# Designing a minibinder against YafP

The starting design is a minibinder of 79 residues that rests two helices against the putative N-acetyltransferase YafP from Nostocales.

Target sequence: MRDRNICLRLAEETDAWVMSAIHIAAIKALPTTFYTRKQLLAWRNYLDKPDGKYILQNMPAEIFWVAVENNMLTGFASFMVDELIALYVHPYYQGKGIGRALVTHFCHEAANQGIDKVITTASLYAEGFYLRQGFTAIKRAPHQLRTGIVVPVTKMSKNLTTA

Starting binder: NKKEQKELLKALRDAYEELKKQLEEAEKDGTPEGKALVAIVQKKLALVKAIILFIQAKNGNASPEIVEKHKNKIKKLMQ

Backbone model:
């Protein structure tokens, strides 16, 4: 049957608080398999409660899209040109294809603009998800968070050419 | 045409990368001059975003109202 109940739209400034809630919840749901508790706390900007200010500060320079189900934001992504910058799905809505829908949308927008290759920086938890979306791992690299804490990540790319 | 759009997107990508670098450097400078530079660079980043959204709206056959909204945002930011 159909699995097209995921609605995507451009984010509005009024979404910022809920996007912060999704970001924090997604990172809080991660185990300490690849990152320490201190690294994960730094990755959520040392926040335990939503604060939309950092989202609002980034919105002028990045295109944000939200996934909506029954008037609830379930996930979001941000991107610019050929780079997928952020992708978060609320843990309660995991396994429903929301991450795939957001990535597919980004790739379709890039392809429609004639972009041949897209890139992203993946947490070590997210690498497998991106592999399933057709990305290829380029390299493991250090990534410095805003607070100066360095975490290992996987740089990844996907070719969008049809041949 | 698609050749012109591809060239514009390459220029926008290059501008975006340069502007992000300038923003990071300007954010380290807490003086009034540094804060003024941050505001200038942020406005230029917003312009890059508005042009990309305009291109996306046109390629996606968005309503004339949506296309005009992005076009007006570009005009405002260029002032």
């Amino acid at each position: 049957m159909r699995d097209r109940n995921i609605c995507l739209r451009l984010a509005e400034e009024t979404d910022a608080w809920v996007m912060s809630a999704i970001h924090i919840a997604a990172i809080k749901a991660l185990p300490t398999t690849f990152y320490t508790r201190k690294q994960l706390l730094a990755w959520r900007n040392y926040l335990d409660k939503p604060d939309g200010k950092y989202i609002l500060q980034n919105m002028p320079a990045e295109i944000f899209w939200v996934a909506v189900e029954n008037n609830m934001l379930t996930g979001f992504a941000s991107f610019m040109v050929d780079e997928l910058i952020a992708l978060y799905v609320h843990p309660y809505y995991q396994g429903k294809g929301i991450g795939r829908a957001l990535v597919t949308h980004f790739c379709h927008e890039a392809a429609n603009q004639g972009i041949d290759k897209v890139i992203t920086t993946a947490s070590l938890y997210a690498e497998g998800f991106y592999l399933r979306q057709g990305f290829t791992a380029i390299k493991r690299a250090p990534h410095q968070l805003r607070t100066g804490i360095v975490v290992p990540v996987t740089k990844m790319s996907k070719n969008l050419t049809t041949a | 045409n698609k050749k012109e759009q591809k060239e514009l997107l390459k220029a926008l990508r290059d501008a975006y990368e340069e502007l992000k670098k300038q923003l990071e450097e300007a954010e380290k400078d807490g003086t009034p001059e540094g804060k003024a530079l941050v505001a200038i660079v942020q406005k230029k980043l917003a312009l890059v975003k508005a042009i990309i959204l305009f291109i996306q709206a046109k390629n996606g056959n968005a309503s004339p109202e949506i296309v005009e909204k992005h076009k007006n945002k570009i005009k405002k930011l260029m002032q």

On binder helix 1, L9 touches target Q113, R13 forms a salt bridge with target D82, and Y16 lies against target M80. On helix 2, K49, I52 and L53 cover a largely hydrophobic patch made of target L10, I63, M80 and V81.

Every structure and binding outcome here is computed, and none has been measured. Each mutant is built from and compared with the reference, the best design so far. Changes always refer to binder residues.

## Helix 1 and the central patch

Mutant 1 combines K6P, E17F and K49R. K6 grazes target G114 and D116, and E17 sits near the like-charged target E83. K49 hydrogen-bonds to the backbone of target M59 and E62 and leans on E62, I63 and M80. Would these changes help or hurt the interaction?

Prediction: Hurt, greatly. No reliable pose emerges. Proline may disturb helix 1, and arginine may not fit the lysine's backbone site, but the effects cannot be separated.

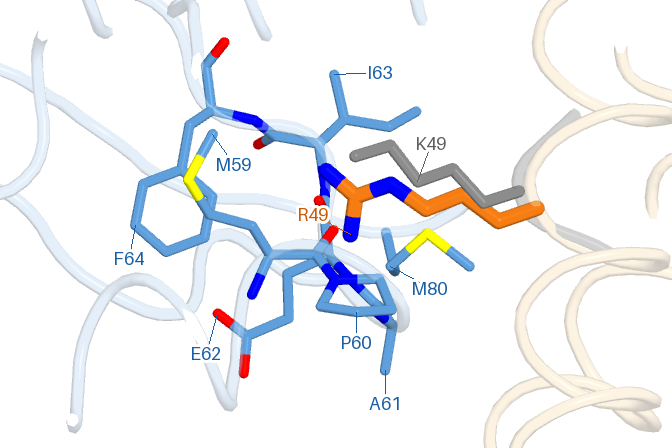
K49R on the reference pose near target M59, E62 and I63, with the old side chain gray, the new one orange and target residues blue. These views use one predicted model apiece and draw its polar contacts as dashes; the description keeps to bonds found in a majority of the models.

Mutant 2 carries L9N alone, replacing the helix 1 leucine that rests against target Q113. Might it be expected to bind more poorly?

Prediction: No; it should bind far better. N9 hydrogen-bonds to both the backbone and side chain of target Q113. Binder Q56 also gains a hydrogen bond to Q113, while binder Y16 and N59 reach target A61 and N112, respectively. An amide probably suits this site because it satisfies polar groups that leucine can only cover. This mutant becomes the reference.

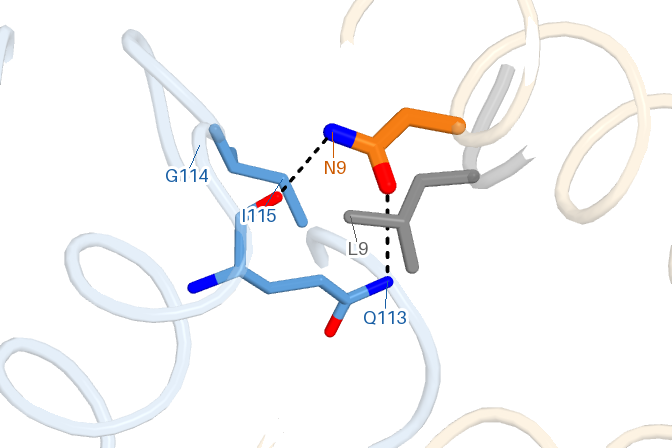
L9N beside target Q113, G114 and I115.

Mutant 3 pairs Y16Q with Q56L. Y16 contacts target A61 and M80, while Q56, on helix 2, touches target E109 and hydrogen-bonds to Q113. Do these changes make the binder stick better?

Prediction: No, they make binding much worse. Q16 keeps M80 and bonds to the A61 backbone, but L56 touches E109 and Q113 without a hydrogen bond. Binder V48, K49 and I52 all lose M80, although K20 gains it. Both the missing bond and the looser packing may contribute.

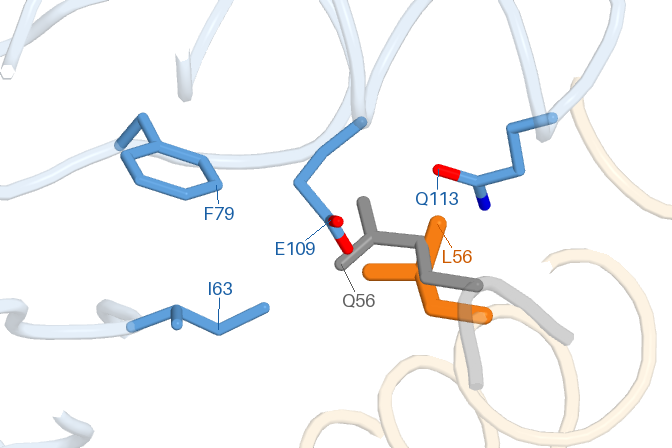
Q56L near target E109 and Q113.

Mutant 4 combines L12Y, K49V and I52W. L12 brushes target V81 and Q113, K49 holds the target backbone at M59 and E62, and I52 contacts target I63, M80, V81 and Q113. Is binding worse or better?

Prediction: Much worse. The pose shifts, leaving Y12 without a steady contact and W52 touching only V81. V49 meets A61 and M80, but its side chain cannot hydrogen-bond, and binder N9 loses a bond to Q113. A lost anchor and too much bulk are plausible causes.

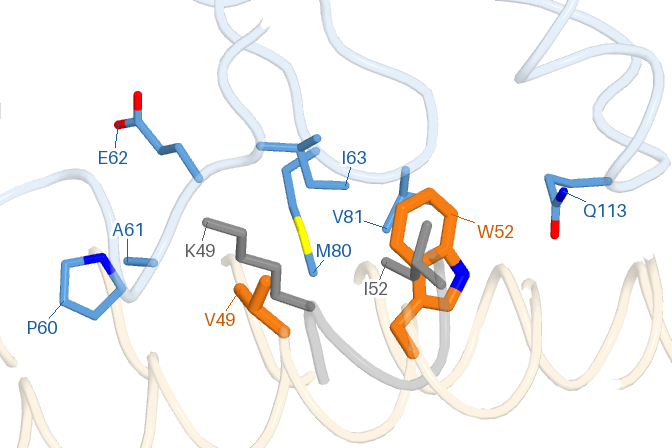
K49V and I52W near target A61, I63, M80 and V81.

## The polar edge around target Q113

Mutant 5 carries only Q56R, replacing the glutamine that touches target E109 and hydrogen-bonds to Q113. Would it help or hurt the interaction?

Prediction: Hurt. R56 keeps both contacts and adds a hydrogen bond to the target V81 backbone. Binder N9 gains target I115, while Y16 loses target A61. These contacts do not clearly explain the decline, a reminder that an extra hydrogen bond need not improve a design.

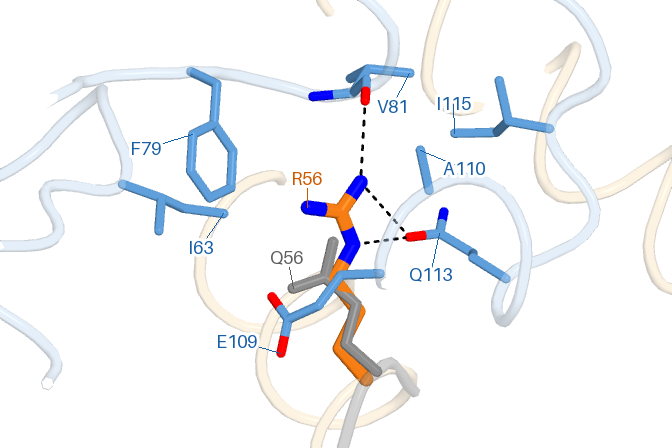
Q56R among target V81, E109 and Q113.

Mutant 6 combines Q5N, N9I and N59K. Binder Q5 and N9 both hydrogen-bond to target Q113, and binder N59 bonds to the backbone of target N112. Might this mutant be expected to bind more poorly?

Prediction: Yes, far poorer binding is expected. The shorter N5 hardly reaches Q113, I9 lies against Q113 and I115, and K59 merely touches N112. All three lose their hydrogen bonds, as does binder Q56. This edge appears to need amides with the right reach.

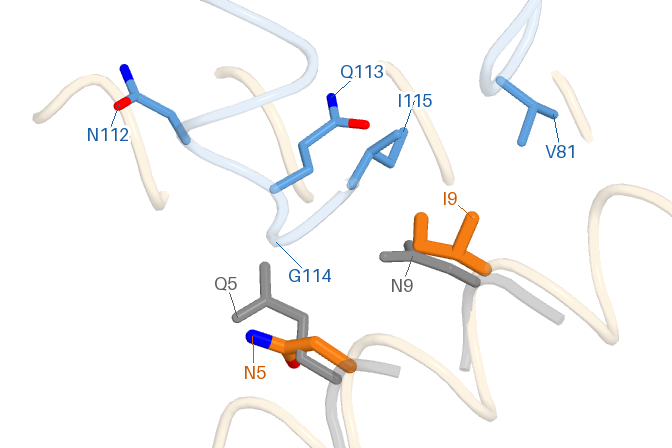
N9I and Q5N beside target Q113, G114 and I115.

## Contacts along both helices

Mutant 7 combines L12E, Q42V and L45G. L12 skims target V81 and Q113. On helix 2, Q42 skims target Q57 and P60, and L45 rests on target A61. Do these changes make the binder stick better?

Prediction: No, binding is much worse, with no dependable pose. Glycine removes a packing side chain and tends to weaken helices, while glutamate puts a charge near the hydrophobic V81. Either could be responsible.

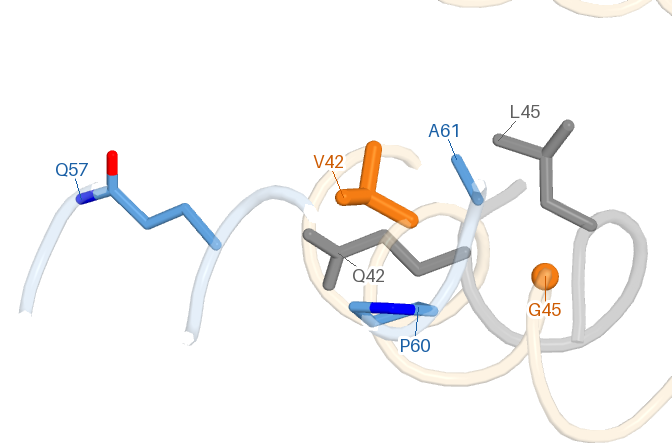
Q42V and L45G on the reference pose near target Q57, P60 and A61.

Mutant 8 pairs K49E with L53A. K49 bonds to the backbone of target M59 and E62, and L53 covers target L10 and I63. Is binding worse or better?

Prediction: Far worse. The binder finds no convincing placement. Glutamate cannot donate hydrogen bonds as lysine does and may repel target E62, while alanine probably leaves the hydrophobic patch underfilled.

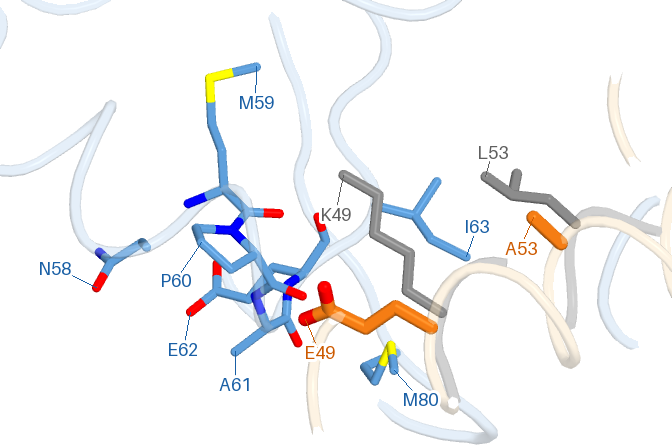
K49E and L53A on the reference pose near target M59, E62 and I63.

Mutant 9 pairs N9Y with L45W. N9 hydrogen-bonds to target Q113, and L45 contacts target A61. Would these changes help or hurt the interaction?

Prediction: Hurt, severely. The model gives no trustworthy pose. Tyrosine is unlikely to reproduce the short amide's bonding geometry, and tryptophan may crowd A61, though neither is tested alone.

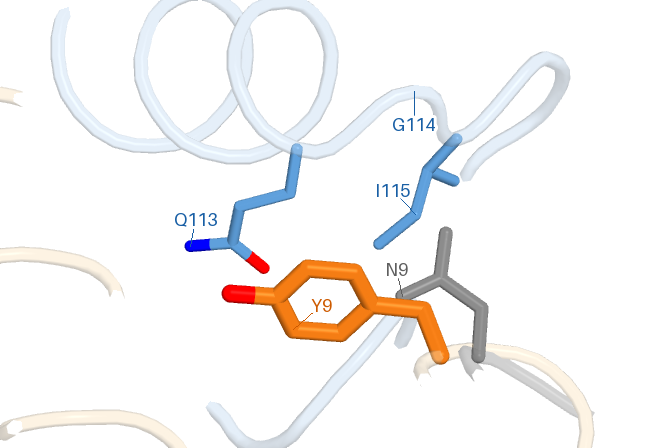
N9Y near target Q113, G114 and I115.

Mutant 10 combines Q5E, L12V and G60A. Q5 bonds to the target Q113 backbone, L12 lightly touches target V81 and Q113, and binder G60 grazes target N112. Might it be expected to bind more poorly?

Prediction: Yes, much more poorly, with no clear pose. The changes look mild, but glutamate lacks glutamine's hydrogen-bond donor, and alanine may not tolerate the backbone shape at G60. The cause remains uncertain.

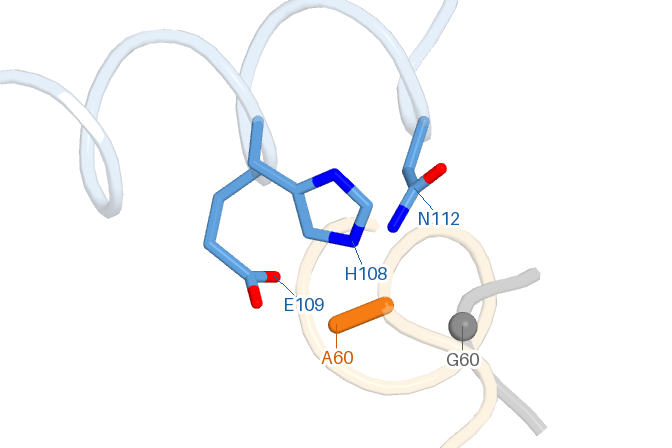
G60A on the reference pose near target H108, E109 and N112.

Mutant 11 pairs R13W with N59K. R13 touches target V81 and forms salt bridges with D82 and E83, while N59 bonds to the target N112 backbone. Do these changes make the binder stick better?

Prediction: No, they make binding far worse, and no pose is well supported. Tryptophan cannot balance the acidic pair, a likely cost. N59K also appears in mutant 6, so it may share the blame.

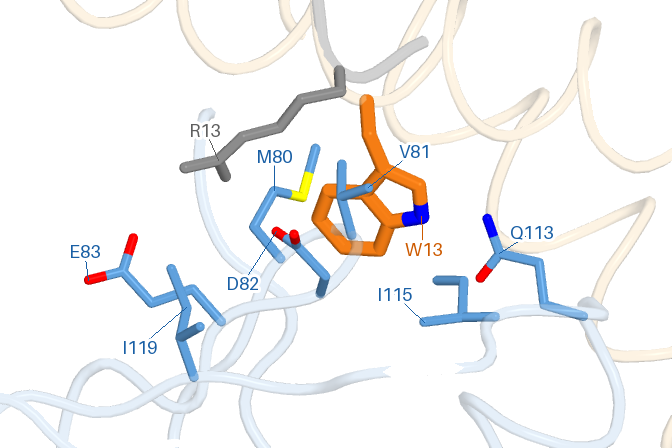
R13W on the reference pose near target V81, D82 and E83.

## The surface around target P60, A61 and M80

Mutant 12 pairs Q42N with L45F. Q42 makes only faint contact with target Q57 and P60, and L45 sits against target A61. Is binding worse or better?

Prediction: Better. N42 settles against P60, and F45 covers both P60 and A61. Binder Y16 gains a hydrogen bond to the A61 backbone, although K49 loses target M80. Fuller coverage of the proline ring may explain the gain. Both changes enter the reference.

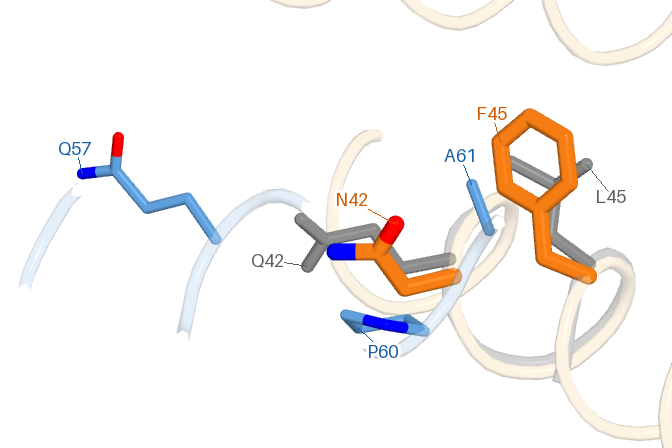
L45F and Q42N near target Q57, P60 and A61.

Mutant 13 combines Y16W, F45L and I52V. Y16 bonds to the target A61 backbone and touches M80, F45 covers target P60 and A61, and I52 contacts target I63, M80, V81 and Q113. Would these changes help or hurt the interaction?

Prediction: Help. W16 keeps the backbone bond and M80, and extends to target I85. L45 retains P60 and A61, so that coverage does not require a ring. The smaller V52 keeps I63 and M80. The wider reach of tryptophan may outweigh binder E17 again approaching target E83, but no single change can take the credit. All three are carried forward.

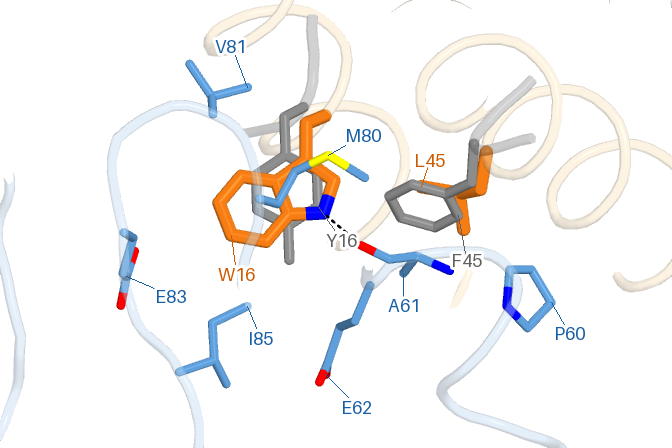
Y16W and F45L near target P60, A61, M80 and I85.

## The patch at target L10 and I63

Mutant 14 pairs L12I with L53N. L12 brushes target V81 and Q113, and L53 lies against target L10 and I63. Might it be expected to bind more poorly?

Prediction: Yes, poorer binding is expected. I12 makes the same light contacts, whereas N53 keeps I63 but loses L10. A polar amide probably fits this hydrophobic spot less well than leucine.

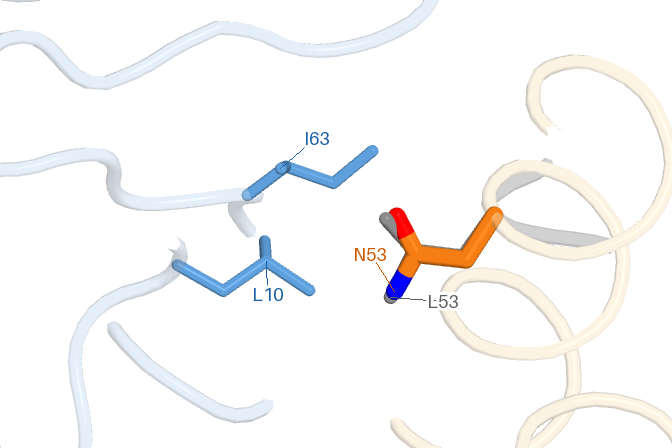
L53N beside target L10 and I63.

Mutant 15 pairs A46S with L53F. The backbone of A46 hydrogen-bonds to that of target P60, and L53 covers target L10 and I63. Do these changes make the binder stick better?

Prediction: No, they make binding worse. S46 loses the bond and only grazes P60. F53 keeps both partners, but binder V52 loses target M80 and N59 slips off target N112. The larger ring may be displacing its neighbours.

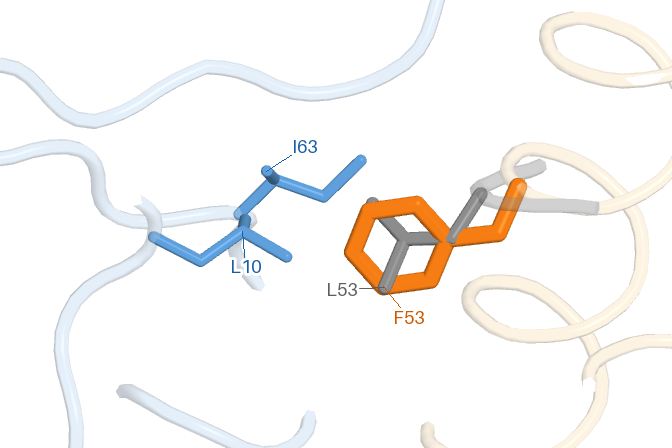
L53F, from the mutant that also carries A46S, beside target L10 and I63.

Mutant 16 carries L53F alone, replacing the same leucine over target L10 and I63. Is binding worse or better?

Prediction: Worse. F53 again touches both, but binder V52 loses target I63 and M80, and L45 loses target P60. Phenylalanine is therefore enough to cause a decline, perhaps by propping helix 2 away from the surface.

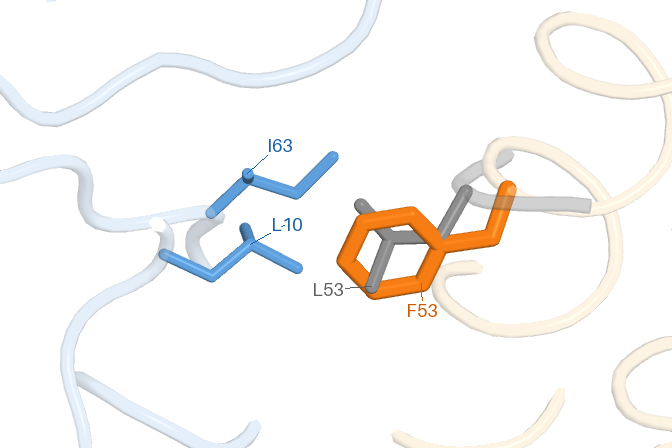
L53F alone beside target L10 and I63.

## What the target wants

The best design is mutant 13, which has a confidently modelled interface and is predicted to bind far better than the start. It carries L9N, Y16W, Q42N and I52V, with position 45 back to leucine.

Final binder: NKKEQKELNKALRDAWEELKKQLEEAEKDGTPEGKALVAIVNKKLALVKAIVLFIQAKNGNASPEIVEKHKNKIKKLMQ

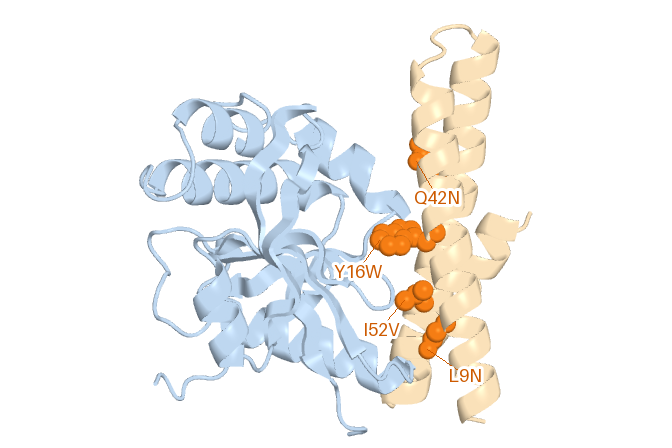
The final complex, with the target pale blue, the binder pale orange and side chains that differ from the start as orange spheres.

The predictions favor amides along the polar edge: binder Q5, N9 and Q56 bond to target Q113, and N59 to target N112. Asparagine at position 9 is the only gain traced to a single change.

They also favor keeping binder R13 opposite target D82 and E83, and K49 against the backbone of target M59 and E62, although both are only ever changed alongside other residues.

In the centre, the predictions favor hydrophobic side chains of matched size. Binder W16 spans target M80 and I85, V52 meets target I63 and M80, and L53 covers target L10 and I63. Leucine or phenylalanine at position 45 covers target P60 and A61, with binder N42 and A46 also meeting P60.

The clearest changes to avoid are Q56R and L53F, each predicted to weaken binding on its own. The combined mutants also argue, less directly, against hydrophobic replacements for the edge amides, loss of the positive charges at 13 and 49, tryptophan at 45 or 52, and proline or glycine within the helices.